Scientist: The target is a cyclophilin-like domain-containing protein from Pseudomonadota: MTDAYRQRLQLASLLVGVLMAGGTGASEKSTPVSTKASASVAGTLPSQQTTQRIWITVGQRRFAITVADTAAGKAFAARLPMRLEMAELNGNEKHVDLAAPLPADASRPGTIRSGDLMLYGTKTIVLFYETFDSPYSYTRLGRVDDPVGLDRALGRRDVHVEFSDE

The starting design is a 70-residue minibinder: QEPELPKIMLARMKKRLKELRAKNPNATFADIELTEDDIAEFKDHALDLYGVTMTDEEAIEYIYTKLALQ

Here is the predicted structure of the unmutated complex.
């Protein structure tokens, strides 16, 4: 029997009382950390990386996916091709566990969009084919560029999906 | 309200039990081995959605308790 975490569910976030009081008016002589050097627009930004595209094939349909600029997305793409049996869940997603984990860096998207390709935990690939609000955290792997028809291609049952880098 | 198992995790455990029952028809969820990844995943889930911090031992016990109720 495990009651400790039950009681924690009622912990009132009310007492996040760090209302600030932290009186931090200290840096009154704010050195103007000059923002002019902001000319850093000189383009050494990570966005110099080329956008990577991969594909999914389901039966006779093929969909392009833009790989997310995340460590997980790049690692996933580097493992392709893969042919995966994906299981249906909730009428809105297909999922499968990979044999080896990906480097997770999860956050809450708030709203899942049809075509989102996500990592749950470190091993579970999730391909969403509906748009809905979600409380869960995921690491982004990529996104189907044009998800029109994706739900029909995937269907409502377990489905074979091939992921390829060409 | 107490943490629930994520639906993805429950689906994973059901699949493992089905595979184990192909070799041992009398297997139950108590016979499933949890991996370090399963335990870490659940701990993250409990903290993220419920604000609950667990040790590995607490998470293991909780997962098996919830599975036994299936």

How does it sit?

Colleague: All structures and binding effects here are computed, not measured. On the binder's first helix, Lys7 rests against target Leu89, Ile8 meets target Tyr120 and Thr124, and Arg12 forms a salt bridge with target Asp97. Just before that helix, Pro6 also touches Tyr120. On the second helix, Asp37 and Asp48 pair with target Lys123 and Arg108, while Glu41 and Leu49 lie against target Tyr120 and Tyr136, respectively.

Scientist: Give me a call on the binder replacements Pro6Asp, Ile8Tyr and Met9Leu together: keep, cut, or indifferent?

Colleague: Cut; predicted binding worsens sharply. Pro6 and Ile8 both touch target Tyr120 in the parent sequence, but the variant has no reliable placement. No single replacement can take the blame.

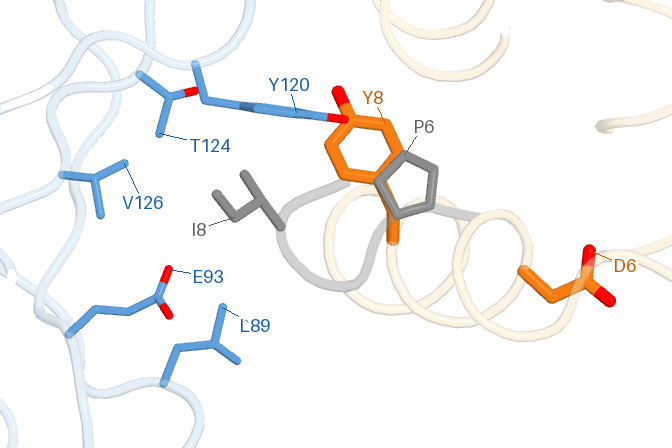
Ile8Tyr and Pro6Asp overlaid on the earlier pose near target Leu89, Glu93 and Tyr120, with old side chains gray, new ones orange and target residues blue. These views use one predicted model apiece and draw its polar contacts as dashes; the description keeps to bonds found in a majority of the models.

Scientist: How does binding shift, if at all, with Pro6Met and Thr53Gln?

Colleague: It shifts far downward in the prediction, leaving no dependable pose. Binder Thr53 has no steady contact to lose, so I suspect the loss of proline's rigid ring against target Tyr120.

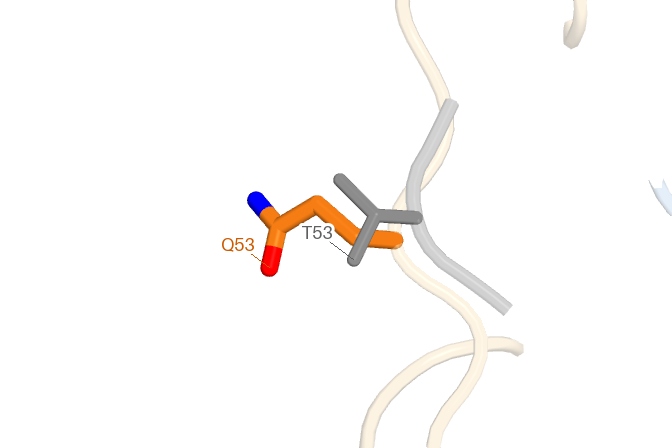
Thr53Gln overlaid on the earlier pose, with no target residue close enough to draw.

Scientist: What's the binding outcome of Glu2Asp, Asp37Gln and Tyr50Val?

Colleague: A predicted reduction. Position 37 trades its salt bridge with target Lys123 for a hydrogen bond to target Thr122, while the other two positions make no steady contact. The binder shifts, bringing Tyr64 against target Arg8 but taking Glu41 off target Tyr120 and Leu49 off target Tyr136. Losing the charge pair may contribute.

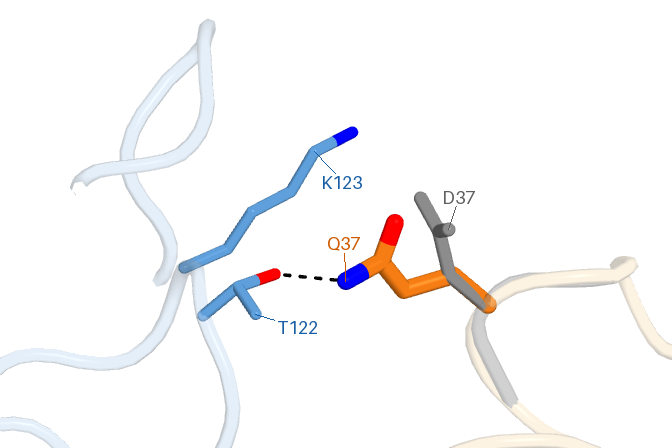
Asp37Gln near target Thr122 and Lys123, with the old binder overlaid on the new pose.

Scientist: Say whether Leu49Phe raises binding.

Colleague: It doesn't; it lowers predicted binding. Phenylalanine keeps the contact with target Tyr136 and adds Pro135, and the shifted binder lays Val52 against target Leu19. Those gains don't explain the decline, though a bulky ring may fit awkwardly here.

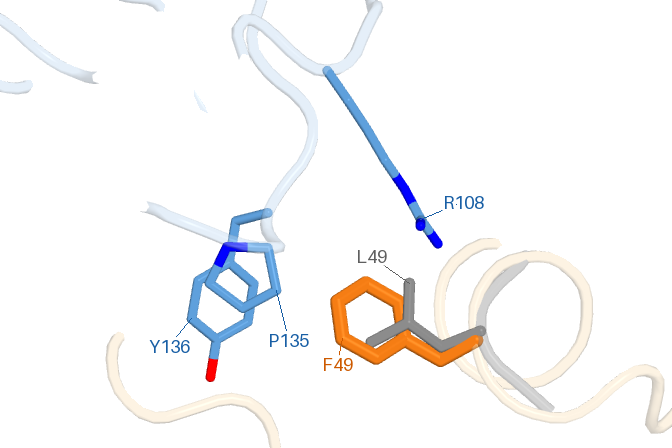
Leu49Phe near target Pro135 and Tyr136, in the new pose.

Scientist: Do Glu2Gly, Pro6Val and Glu58Gln reduce the binder's affinity?

Colleague: Yes, they greatly reduce computed affinity, and the pose becomes uncertain. Of the replaced residues, only Pro6 steadily touches the target, at Tyr120, which again suggests that the proline matters.

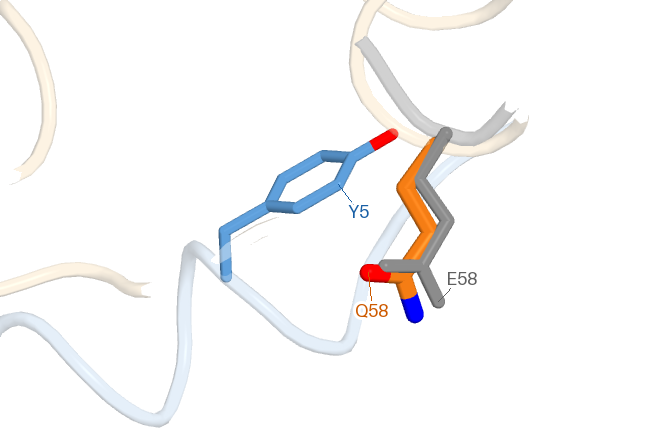
Glu58Gln overlaid on the earlier pose near target Tyr5.

Scientist: Keep, cut, or indifferent on Pro3Val with Leu49Met?

Colleague: Keep; modelled binding improves, and this becomes the parent sequence. Position 49 moves from target Tyr136 to Pro135, and binder Lys7 gains a backbone hydrogen bond to Tyr136 as the pose adjusts. Flexible methionine may suit that target loop. Position 3 makes no steady contact either way, but could still contribute.

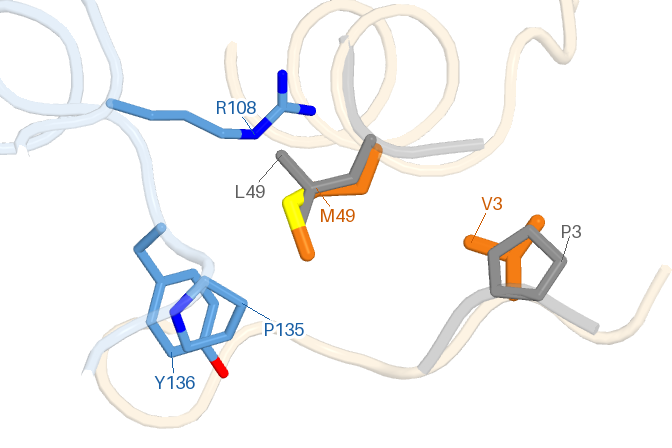
Leu49Met and Pro3Val in the new pose, with target Arg108, Pro135 and Tyr136.

Scientist: Can you tell me how binding shifts with Ile8Met, Asp48Thr and Glu61Met?

Colleague: It is predicted to drop steeply, with no trustworthy pose. Three contact sites change at once: Ile8 against target Tyr120 and Thr124, Asp48 against target Arg108 and Ser137, and Glu61 against target Tyr5 and Leu9. Threonine cannot supply aspartate's charge, which is one possible cause.

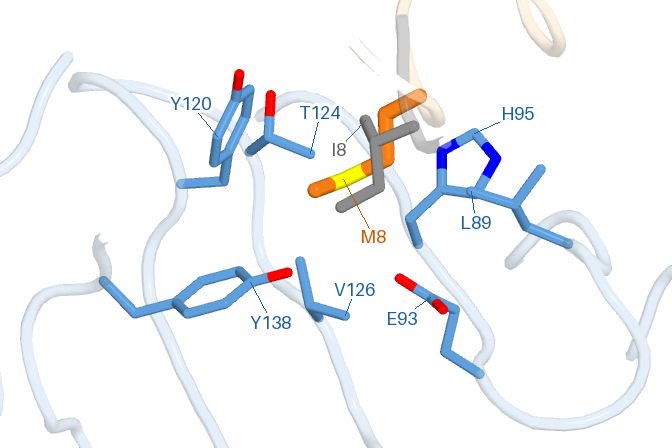
Ile8Met near target Leu89, Tyr120 and Thr124.

Scientist: What's the outcome of Lys7Gly?

Colleague: An improvement in predicted binding, so Gly7 enters the parent sequence. The backbone hydrogen bond to target Tyr136 disappears, and glycine only grazes that residue and target Leu89. The contacts don't account for the gain; perhaps the smaller residue lets the binder settle differently.

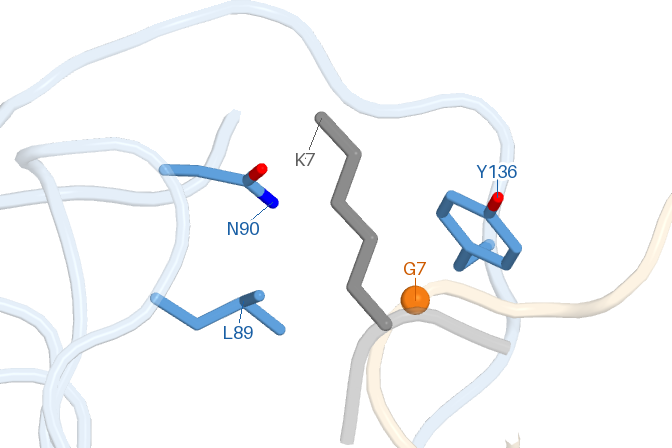
Lys7Gly near target Leu89, Asn90 and Tyr136.

Scientist: Say whether Ile8Tyr, Met9Leu and Ile32Val raise binding.

Colleague: They don't; computed binding falls a long way, and no clear pose emerges. Binder Met9 and Ile32 have no steady target contacts, so suspicion falls on the larger ring replacing Ile8 beside target Tyr120 and Thr124.

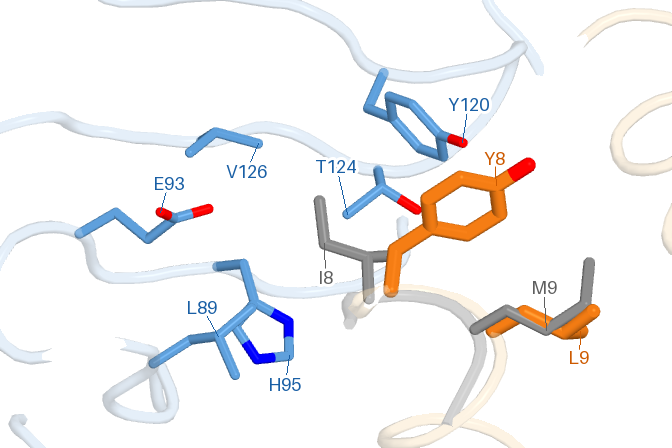
Ile8Tyr and Met9Leu overlaid on the earlier pose near target His95, Tyr120 and Thr124.

Scientist: Do Arg12His and Tyr64Ile reduce affinity?

Colleague: Yes, expected affinity is much lower, and the placement is unreliable. In the parent sequence, Arg12 pairs with target Asp97 and hydrogen-bonds to target Thr124, whereas Tyr64 has no steady partner. Histidine, shorter and mostly neutral, probably cannot stand in for arginine.

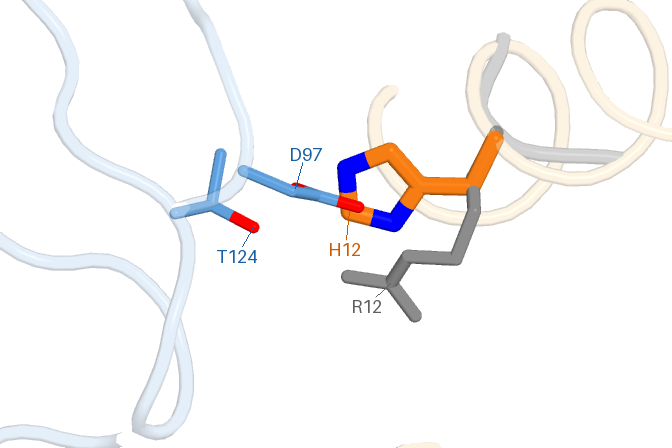
Arg12His overlaid on the earlier pose near target Asp97 and Thr124.

Scientist: What's your call on Glu33Thr with Glu57Asn?

Colleague: Indifferent; predicted binding is about flat, so the parent sequence stays. The pose moves, but neither position holds a steady target contact before or after, which may be why these charges are dispensable.

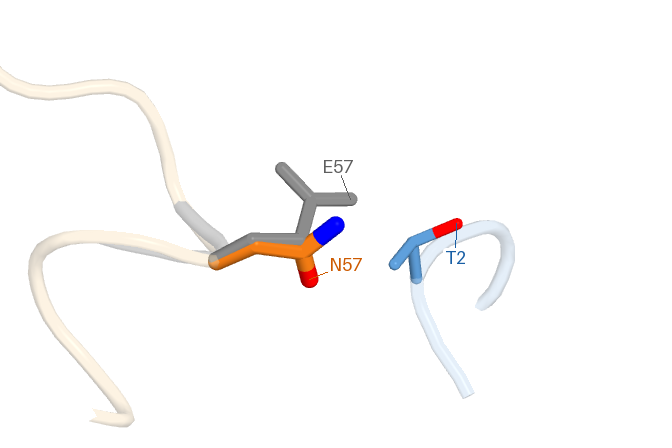
Glu57Asn near target Thr2, in the new pose.

Scientist: How does binding shift with Ile8Tyr alone?

Colleague: Far downward, by prediction. Isoleucine's fit against target Tyr120 and Thr124 gives way to an undetermined pose. In this parent sequence, with glycine next door, tyrosine is enough to do the damage.

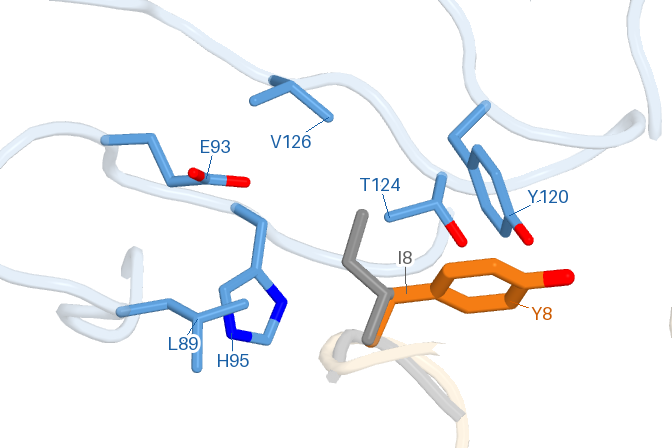
Ile8Tyr overlaid on the earlier pose near target Glu93, Tyr120 and Thr124.

Scientist: What's the binding outcome of Pro6Phe, Leu47Gln and Gly51Ile?

Colleague: A large computed reduction, without a credible pose. Binder Leu47 and Gly51 lack steady target contacts, though replacing them could disturb the fold. Pro6 lies against target Tyr120, and phenylalanine cannot restrain the backbone as proline does, which may matter here.

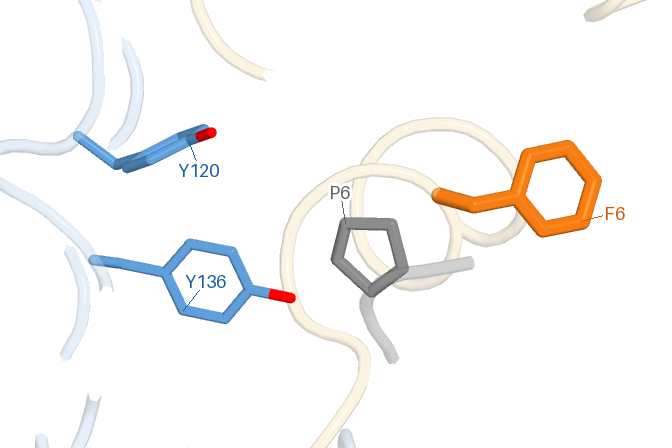
Pro6Phe near target Tyr120 and Tyr136.

Scientist: Say whether Asp48Asn raises binding.

Colleague: It doesn't; it lowers modelled binding. Asparagine retains the backbone hydrogen bond to target Arg108 but loses that salt bridge and the hydrogen bond to target Ser137, while binder Glu41 gains contact with target Gly121. Since the two side chains are similar in size, the negative charge probably matters.

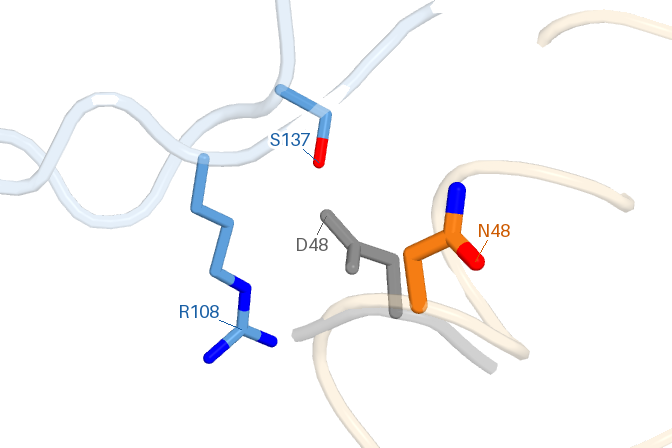
Asp48Asn near target Arg108 and Ser137.

Scientist: Do Met49Ile and Thr53Ile reduce affinity?

Colleague: No, they leave predicted affinity roughly as is, and neither is carried forward. Met49 touches both target Pro135 and Tyr136 in the current parent sequence, and isoleucine, also nonpolar, does likewise. Position 53 still has no steady contact.

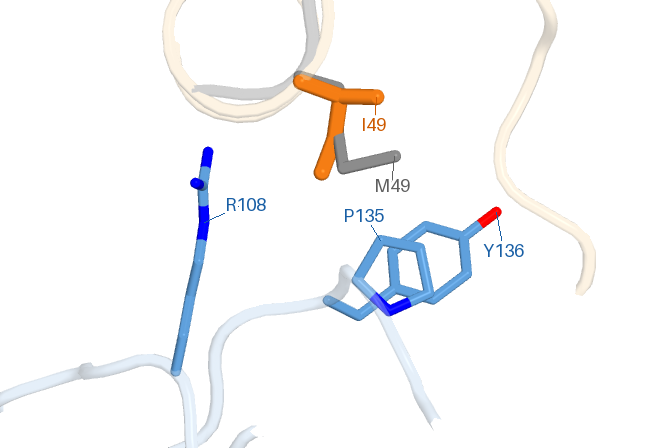
Met49Ile near target Pro135 and Tyr136, in the new pose.

Scientist: Keep, cut, or indifferent on Ile8Arg with Asp48Glu?

Colleague: Cut; computed binding worsens greatly. Binder Arg8 forms a salt bridge with target Glu93, touches target His95, Tyr120, Val126 and Tyr138, and hydrogen-bonds to the last. Glu48 preserves aspartate's interactions. The binder shifts, so Tyr64 meets target Tyr5 and Pro6 leaves Tyr120. The contacts alone don't explain such a drop; partly burying a charge or displacing the proline might.

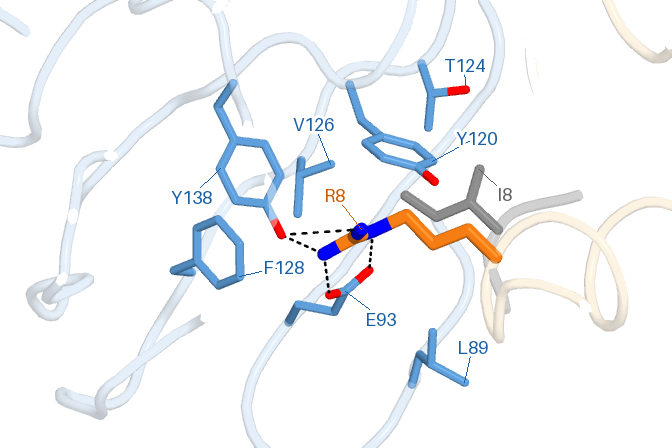
Ile8Arg near target Glu93, Tyr120, Val126 and Tyr138.

Scientist: How does binding shift with Gly7Lys, Ile8Tyr and Lys66Leu?

Colleague: It shifts upward in the prediction, and all three are kept. In an adjusted pose, Tyr8 retains isoleucine's contacts and extends to target Leu89, Glu93, His95, Val126, Tyr136 and Tyr138, hydrogen-bonding to Glu93 and Tyr138. A ring with a polar tip plausibly suits this mixed surface. Where glycine only grazes target Leu89 and Tyr136, Lys7 rests against both, regains the backbone hydrogen bond and forms a salt bridge with Glu93.

Since Ile8Tyr alone fares badly, its effect depends on its companions. Lys7 is the likelier helper, as position 66 has no steady contact before or after, but no variant separates the two.

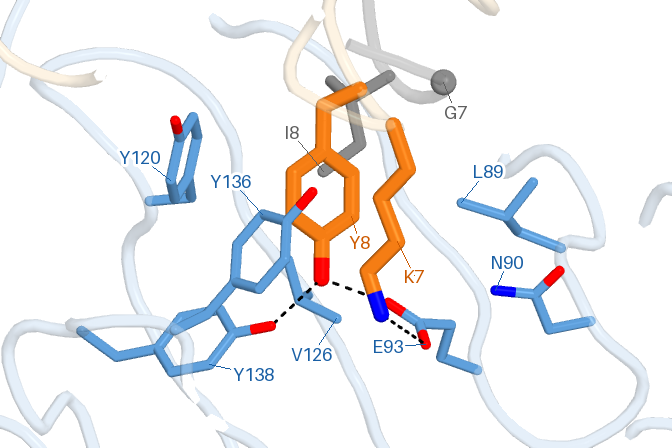
Ile8Tyr and Gly7Lys near target Leu89, Glu93, Tyr136 and Tyr138.

Scientist: Which design is best overall?

Colleague: That variant, which has a confidently modelled interface and is predicted to bind far better than the start. With Lys7 restored, it carries Pro3Val, Ile8Tyr, Leu49Met and Lys66Leu: QEVELPKYMLARMKKRLKELRAKNPNATFADIELTEDDIAEFKDHALDMYGVTMTDEEAIEYIYTLLALQ

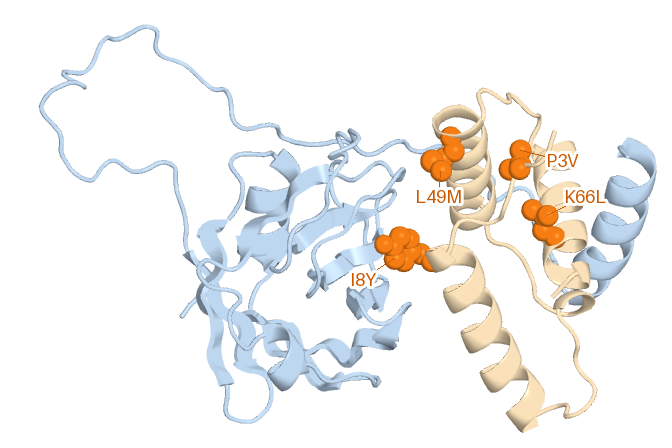
The whole final complex, with the target pale blue, the binder pale orange and side chains that differ from the start as orange spheres.

Scientist: What does this target want from a binder?

Colleague: The predictions favor Pro6 against target Tyr120, followed by Lys7 and Tyr8 together, covering the target's strands around Leu89 and Glu93 and reaching its Tyr136 loop. Around them, they favor complementary charges: Arg12 for target Asp97, Asp37 for target Lys123 and, on the most direct evidence, Asp48 for target Arg108. Position 49 suits a nonpolar, nonaromatic side chain, such as methionine or isoleucine, against target Pro135 and Tyr136. Binder Glu41 and His45 also meet target Tyr120, and Ile60 and Tyr64 touch target Leu9 and Arg8, though their individual worth is untested.

The predictions argue against phenylalanine at 49, neutralizing Asp48, and tyrosine at 8 beside Gly7. Variants that replace Pro6 or Arg12, or put methionine or arginine at 8, also fare badly, although always alongside other replacements. Extra contacts alone don't ensure better predicted binding, so each side chain is best judged together with its neighbors.